The target is a DUF4926 domain-containing protein from Pseudomonadota.

Target sequence: MKLLDVVALLEPIPKQHLLRGQVGTVVEELDPGYVEVEFLVGDDYITLAVAADRLMPLHYTPNKSIRAA

Starting nanobody, numbered sequentially along the chain: QVQLQESGGGLVQPGGSLRLSCAASGFTLSRSTMYWVRQAPEKGLEWVSTIGRTGKITYYADSVKGRFTVSRDNAKNTLYLQMNSLKPEDAAQYYCAKAFLASGRLEFAYRGQGTQVTVSS

Predicted starting complex, target first:
């Protein structure tokens, strides 16, 4: 998991209004196993350091097999 | 070196008000979501408030909602907590902090030395 990866939060943080599946961007690599993630919430940003095993990397590029040659 | 410095605590009567401040040195607050947490002598750390990077989103614990207001002045690199209608159960050491998520919960290990709020009985 590296800088500018797009990720999803695997578990919600209800008191911070972050949902399971909340999409964020890695904005800093920290000590091994941790990244700083920025989540867009409304018109502001909620940032926090997150253990990498609490995140799922996302792929935005469409699967080429779906586009069918 | 990054340091957070809380101030503005003191002794107040029930129903009184205090304004806490958090100043940062070696650290730019405007790049981060910031948190207020508190610790009473017989309890662990309790989350109190969250403020987004730009200050447009604020969250509060149910126990303080409507009484406390978090704000930030990014030009002064300073975070504030306005506490109104203080109750004896609000007595605690108050910290400004950053959060990190580990093992399914938020932790607030990165914080200053705190400032004491005492509410007379």
């Amino acid at each position: 998991m590296k800088l500018l990866d797009v990720v999803a939060l695997l578990e919600p943080i209800p008191k911070q209004h972050l949902l399971r599946g909340q999409v964020g961007t890695v904005v800093e690599e920290l000590d091994p196993g941790y990244v700083e993630v920025e989540f867009l919430v409304g018109d502001d940003y909620i940032t926090l350091a997150v253990a990498a095993d609490r995140l799922m990397p996302l792929h935005y590029t469409p699967n080429k097999s779906i586009r069918a040659a | 070196q990054v340091q957070l410095q809380e101030s503005g605590g003191g002794l107040v009567q029930p129903g009184g008000s205090l304004r806490l401040s958090c100043a940062a040195s070696g650290f730019t607050l405007s790049r981060s979501t910031m948190y207020w947490v508190r610790q009473a002598p017989e309890k662990g750390l309790e989350w109190v408030s969250t403020i987004g990077r730009t200050g447009k989103i604020t969250y509060y614990a149910d126990s303080v909602k409507g009484r406390f207001t978090v704000s930030r002045d990014n030009a002064k690199n300073t975070l504030y907590l306005q506490m109104n209608s203080l109750k004896p159960e609000d007595a605690a050491q108050y910290y400004c902090a950053k959060a990190f998520l580990a093992s399914g919960r938020l932790e607030f290990a990165y914080r200053g030395q705190g400032t004491q709020v005492t509410v007379s009985s």

Every structure here is computed, and every binding outcome is inferred from those models rather than measured.

## Variant 1: I57R

Binder I57, in CDR2, rests against target V41 and D44, and its backbone hydrogen-bonds to D44. With I57R, predicted binding deteriorates sharply versus the starting design, which remains the baseline. The variant cannot be placed reliably; a long, charged side chain probably suits the nonpolar V41 contact poorly.

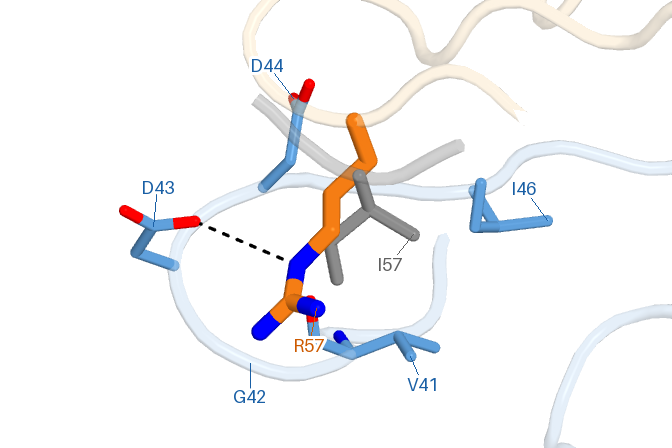
I57R near target V41, D44 and I46, with the old side chain gray, the new one orange and target residues blue. In every panel, a dashed line is a polar contact in that particular model; the description keeps to bonds found in a majority of the models.

## Variant 2: K56H

In CDR2, binder K56 lies against target D43 and D44, its backbone bonded to D44. It seems that the K56H variant binds about as strongly as the baseline in the model, and it is not kept. Histidine retains these contacts and adds a hydrogen bond to D43, perhaps offsetting the loss of lysine's positive charge.

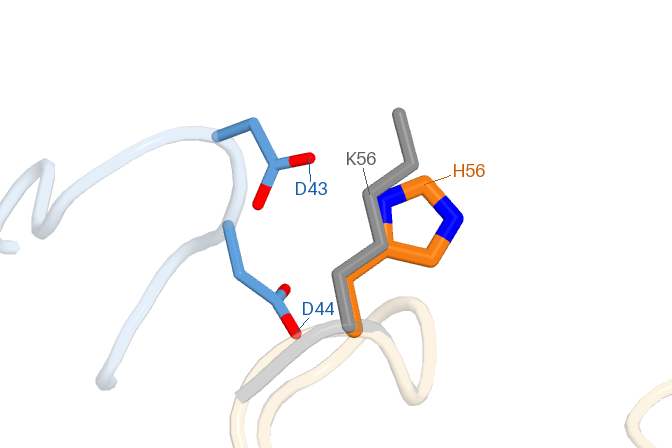
K56H beside target D43 and D44.

## Variant 3: Y59M and L106Y

Binder Y59 (CDR2) touches target Q16 and H17, while binder L106 (CDR3) touches I13 and Q16 in the same target loop. Judged against the baseline, Y59M with L106Y confers diminished predicted binding and is dropped. The new contacts are uncertain, and either substitution could disturb the fit around that loop.

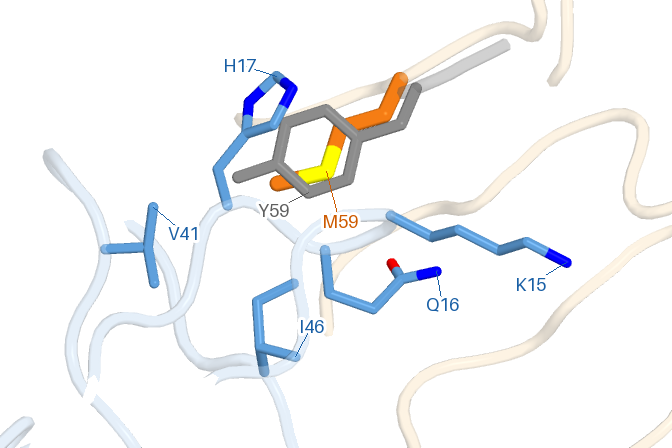
Y59M near target Q16, H17 and I46.

## Variant 4: Y59T and F100I

Binder Y59 meets target Q16 and H17, and binder F100 (CDR3) covers target A49. The Y59T, F100I variant shows greatly reduced predicted binding, so the baseline stands. No dependable complex emerges. Both rings give way to smaller, beta-branched side chains that may fit less well, but their effects cannot be separated.

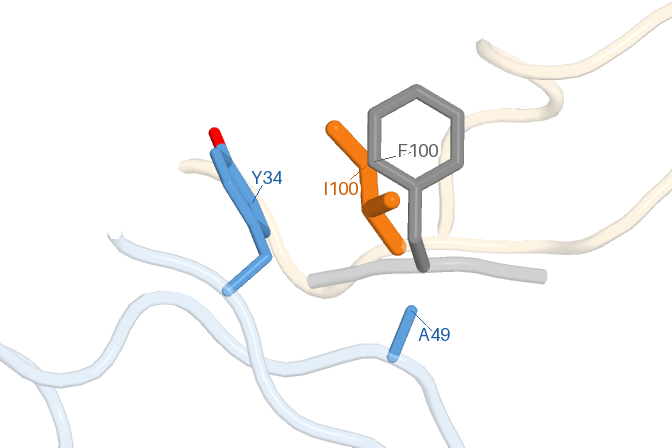
F100I beside target Y34 and A49.

## Variant 5: Y59R and L106V

Binder Y59 and L106 both contact target Q16, and also reach H17 and I13, respectively. With Y59R and L106V, predicted binding deteriorates steeply versus the baseline, and neither is kept. The pose is unresolved. Arginine may be unwelcome near target K15, or valine too short to reach I13.

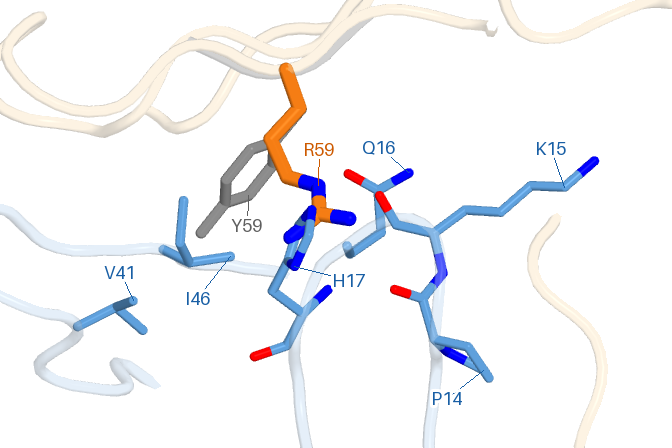
Y59R, laid onto the earlier design's pose, near target K15, Q16 and H17.

## Variant 6: L106F

Binder L106 sits against target I13 and Q16. It seems from the prediction that the L106F variant binds more strongly than the baseline, which it replaces. Phenylalanine keeps both contacts and reaches target L48, so it plausibly buries more nonpolar surface in this setting. Elsewhere, binder L101 gains contact with target R54, while binder T33 loses its packing against target T47.

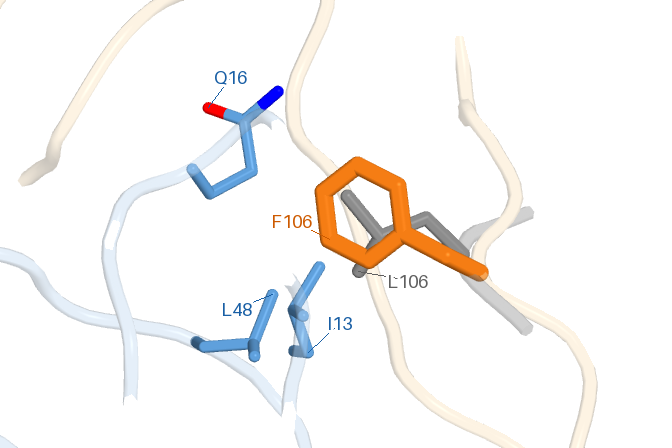
L106F among target I13, Q16 and L48.

## Variant 7: Y35S and L101M

Binder Y35 (CDR1) grazes target Q16 and I46 through L48. Binder L101 (CDR3) contacts target E11, I13, V50 and R54, and pairs its backbone with A49 and A51. Judged against the baseline, Y35S with L101M confers much weaker predicted binding and is discarded. There is no trustworthy pose; serine might leave a cavity, or flexible methionine might settle less firmly.

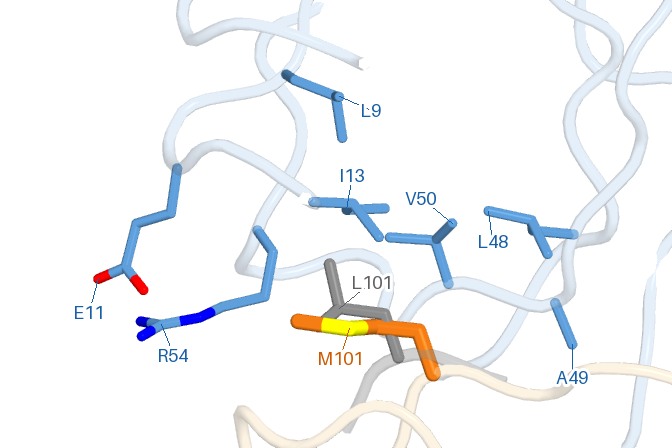
L101M near target E11, I13, V50 and R54.

## Variant 8: T33I and F106N

Binder T33 (CDR1) hydrogen-bonds to the target backbone at Y45 and T47 and touches I46. Binder F106 covers target I13, Q16 and L48. The T33I, F106N variant shows severely reduced predicted binding and is set aside. Its placement is unclear, but either change could cost: isoleucine lacks threonine's hydroxyl, and asparagine brings a polar amide to a largely nonpolar patch.

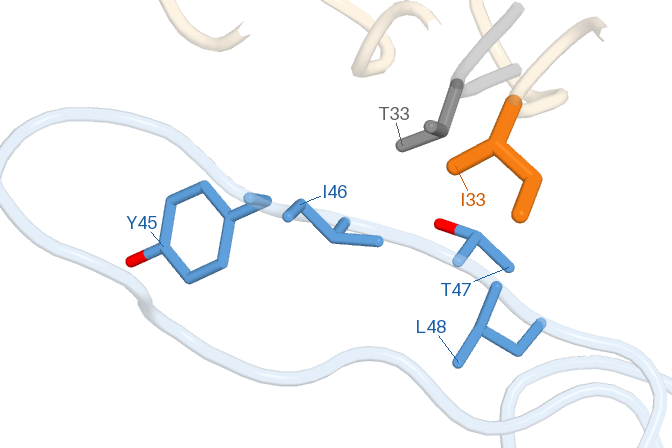
T33I alongside target Y45, I46 and T47.

## Variant 9: G52F and Y59Q

Binder G52 (CDR2) skims target D44, Y45 and I46, and binder Y59 leans on target Q16 and H17. With G52F and Y59Q, predicted binding falls far below the baseline, which stays. The model finds no convincing arrangement. A ring in place of glycine could push CDR2 off the target strand, though losing Y59 may also matter.

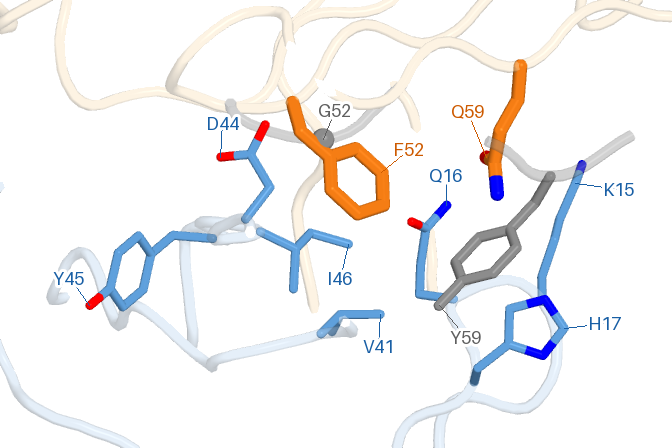
G52F and Y59Q with target Q16, H17, D44, Y45 and I46.

## Variant 10: T54S and F100D

Binder T54 (CDR2) touches target D44 and bonds to it through both side chain and backbone; binder F100 lies over target A49. The T54S, F100D variant seems, as modelled, to bind far less strongly than the baseline and is dropped. Its contacts cannot be read. Serine keeps a hydroxyl, so a charge beside nonpolar A49 is the likelier problem, though this is untested alone.

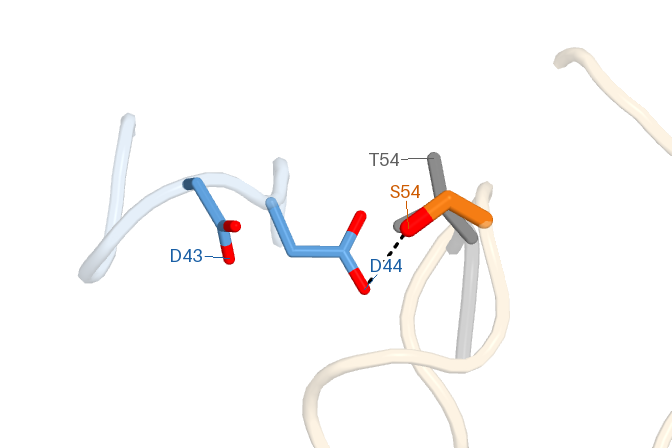
T54S beside target D43 and D44.

## Variant 11: Y35D and G52I

Binder Y35 and G52 make only glancing contact along the target strand from D44 to L48. Judged against the baseline, Y35D with G52I confers greatly diminished predicted binding, and neither is retained. No stable picture of the complex results. Lightly contacting positions may still be too enclosed for a charge or added bulk.

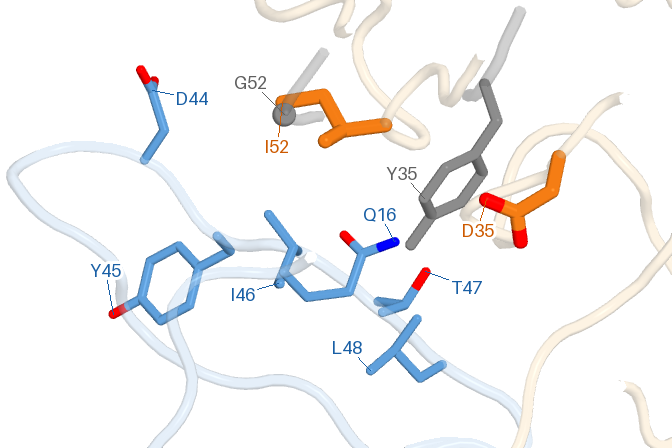
G52I and Y35D with target Q16 and D44 through L48.

## Variant 12: T50S and L101H

Binder T50 (CDR2) hydrogen-bonds to target Q16, and binder L101 nestles among target E11, I13, V50 and R54. The T50S, L101H variant shows reduced predicted binding and is not adopted. Serine keeps the Q16 bond. Histidine preserves the backbone pairing but fits closely against only I13, and binder framework residue W47 loses target Q16. Thinner packing may explain the decline.

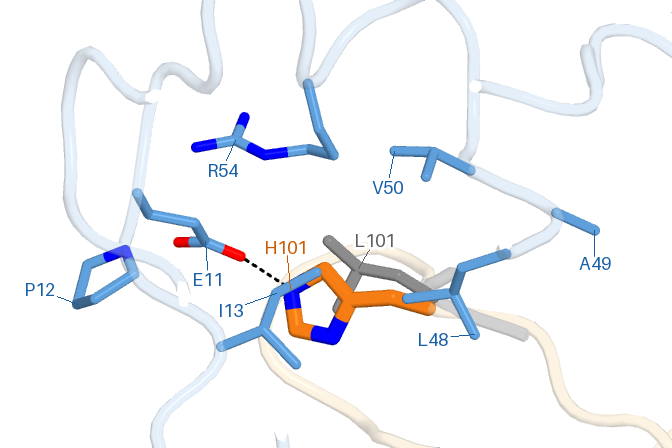
L101H near target E11, I13, V50 and R54.

## Variant 13: Y59E and L101Y

Binder Y59 adjoins target Q16 and H17, while binder L101 occupies the patch around target I13. With Y59E and L101Y, predicted binding deteriorates heavily, leaving the baseline unchanged. The geometry is too uncertain to assign a cause. Every variant replacing Y59 so far fares worse, which casts suspicion on Y59E without isolating it.

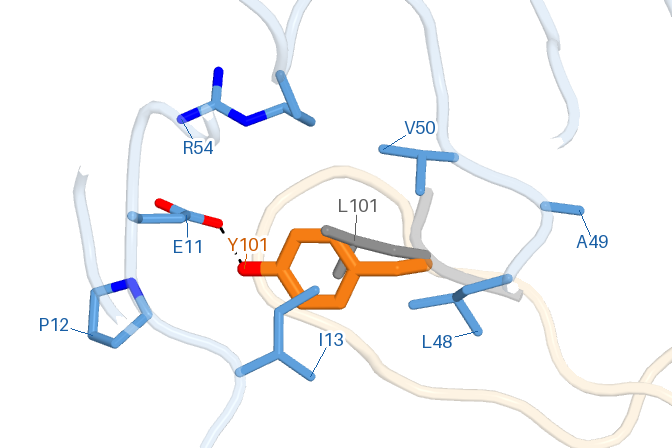
L101Y near target E11, I13, V50 and R54.

## Variant 14: S32Y and L101F

Binder S32 (CDR1) only brushes target T47; binder L101 contacts target E11, I13, V50 and R54. It seems that the S32Y, L101F variant binds more strongly than the baseline in the model, and both substitutions carry forward.

Binder Y32 hydrogen-bonds to target E28 and rests against E36. Binder F101 keeps the backbone pairing and the contacts other than V50. Binder Y35 gains a bond to the target T47 backbone, and binder T33 and T50 close against target T47 and Q16, respectively, while binder W47 loses Q16. Tyrosine's reach to the acidic patch is a plausible benefit, but the credit cannot be divided.

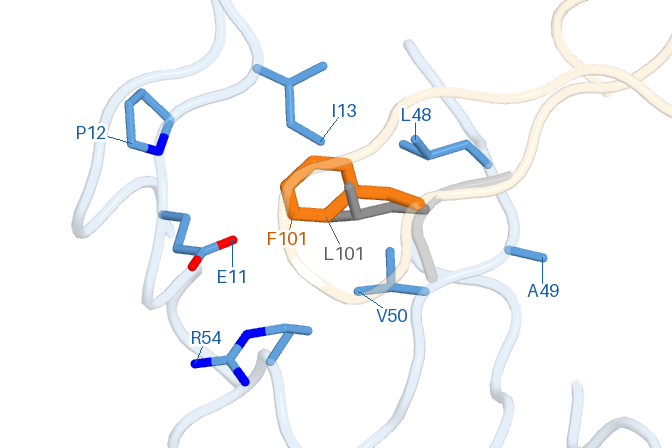
L101F near target E11, I13, V50 and R54.

## Variant 15: F100Y and F106L

Binder F100 now lies against target Y34 and A49, and binder F106 against target I13, Q16 and L48. Judged against the baseline, F100Y with F106L confers improved predicted binding and becomes the new baseline. Y100 keeps the same partners, while the restored L106 gives up L48. These contacts do not explain the gain, but they suggest that reaching target L48 is optional.

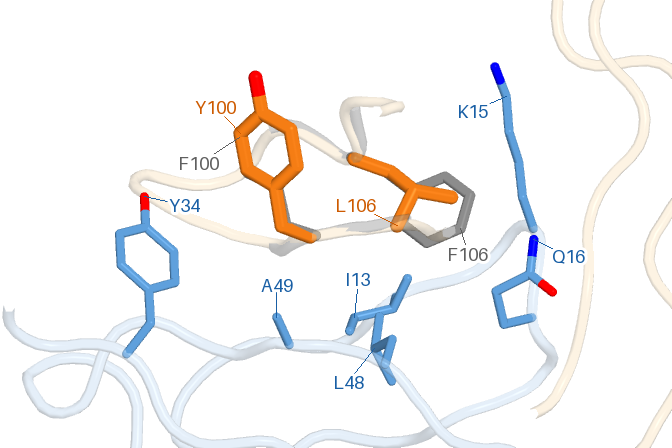
F106L and F100Y with target I13, Q16, Y34, L48 and A49.

## Variant 16: Y32F and G104F

Binder Y32 bonds to target E28 and touches E36, and the backbone of binder G104 (CDR3) bonds to target E11. The Y32F, G104F variant shows sharply reduced predicted binding and is discarded. F32 keeps E36 but loses the E28 bond, while F104 keeps its backbone bond and adds packing against E11. Binder R31 also gains a salt bridge to target E28. The missing hydroxyl, or the loss of glycine's flexibility, may outweigh these additions.

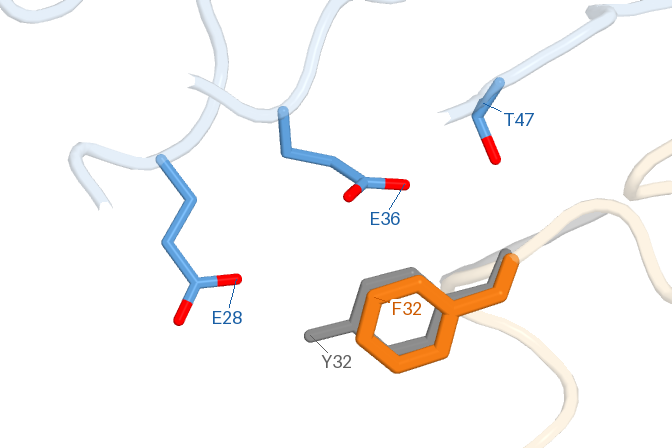
Y32F near target E28, E36 and T47.

## Variant 17: Y100A and F101Y

Binder Y100 covers target Y34 and A49; binder F101 meets target E11 and I13. With Y100A and F101Y, predicted binding holds steady versus the baseline, which is retained. A100 scarcely reaches its former partners, whereas Y101 keeps the existing contacts, hydrogen-bonds to target E11 and touches R54. A gain at one position may balance a loss at the other, or both may matter little.

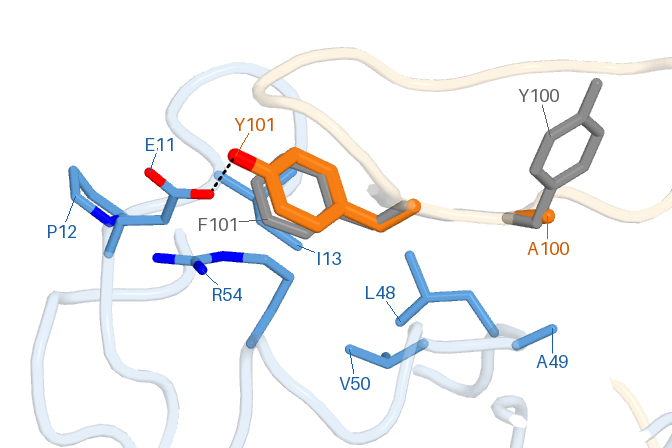
F101Y and Y100A with target E11, I13, A49 and R54.

## Variant 18: T33I

The hydroxyl of binder T33 bonds to the target backbone at Y45 and T47, and the residue fits against I46 and T47. The T33I variant seems, by prediction, to bind far less strongly than the baseline and is dropped. Although no reliable pose results, the substitution stands alone here. Isoleucine is similarly branched but larger and lacks the hydroxyl, pointing to lost hydrogen bonds and perhaps crowding.

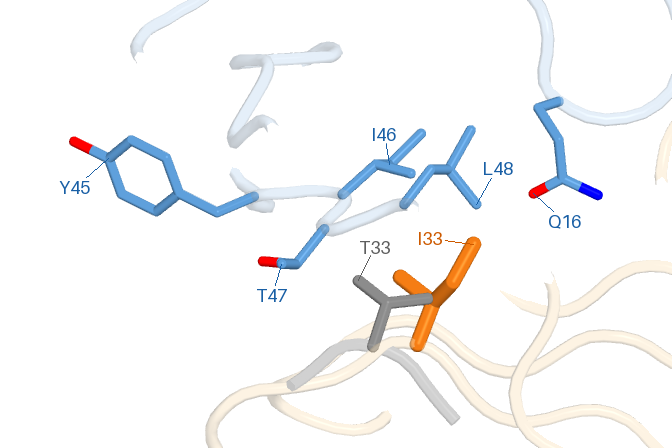
T33I near target Q16, Y45, I46 and T47.

## Variant 19: T33E and Y100W

Binder T33 holds the target strand at Y45 and T47, and binder Y100 rests on target Y34 and A49. Judged against the baseline, T33E with Y100W confers much poorer predicted binding and is not kept. The complex is ill-defined. Charged glutamate cannot donate threonine's hydrogen bond, making it the likelier cause, though tryptophan's bulk may contribute.

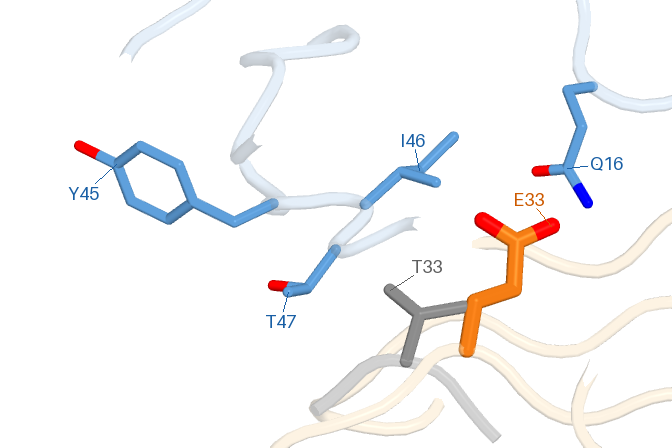
T33E near target Q16, Y45, I46 and T47.

## Final design

The best design is variant 15, which differs from the start by S32Y, F100Y and L101F. Its predicted binding is far better than the start's, and its interface is modelled with moderate confidence.

Final sequence: QVQLQESGGGLVQPGGSLRLSCAASGFTLSRYTMYWVRQAPEKGLEWVSTIGRTGKITYYADSVKGRFTVSRDNAKNTLYLQMNSLKPEDAAQYYCAKAYFASGRLEFAYRGQGTQVTVSS

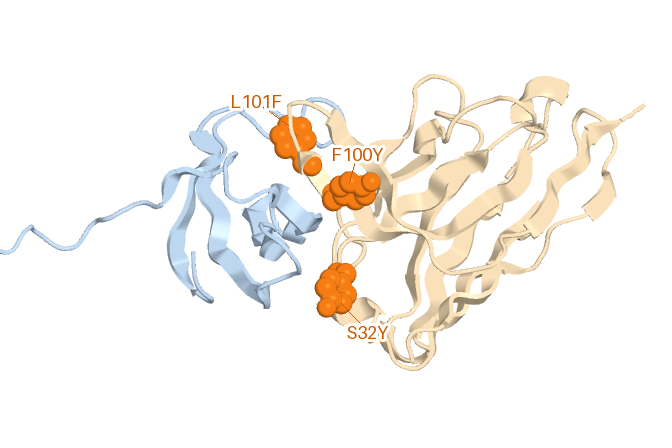
The whole final complex, with the target pale blue, the binder pale orange and side chains that differ from the start as orange spheres.

## What the predictions favor

The predictions favor a binder that hydrogen-bonds along the target strand from D44 to A51. Binder T33 supplies a small, hydroxyl-bearing side chain in the middle, and the backbones of binder A99 and F101 pair with one end. At the other, binder R53 through I57 surround target D44, and R53 forms a salt bridge with target E38. Binder position 57 prefers isoleucine to arginine, while 56 accepts lysine or histidine.

Around this core, the favored binder has tyrosine at 32 for target E28, phenylalanine or tyrosine at 101 for target E11 and I13, and leucine or phenylalanine at 106 for target I13 and Q16. Tyrosine at 100 suits target Y34 and A49, although alanine is tolerated alongside binder Y101.

The clearest substitutions to avoid are T33I and I57R. On evidence from paired substitutions only, the predictions also favor keeping binder Y35, G52, Y59 and G104, and avoiding aspartate at 100, histidine at 101 and asparagine at 106.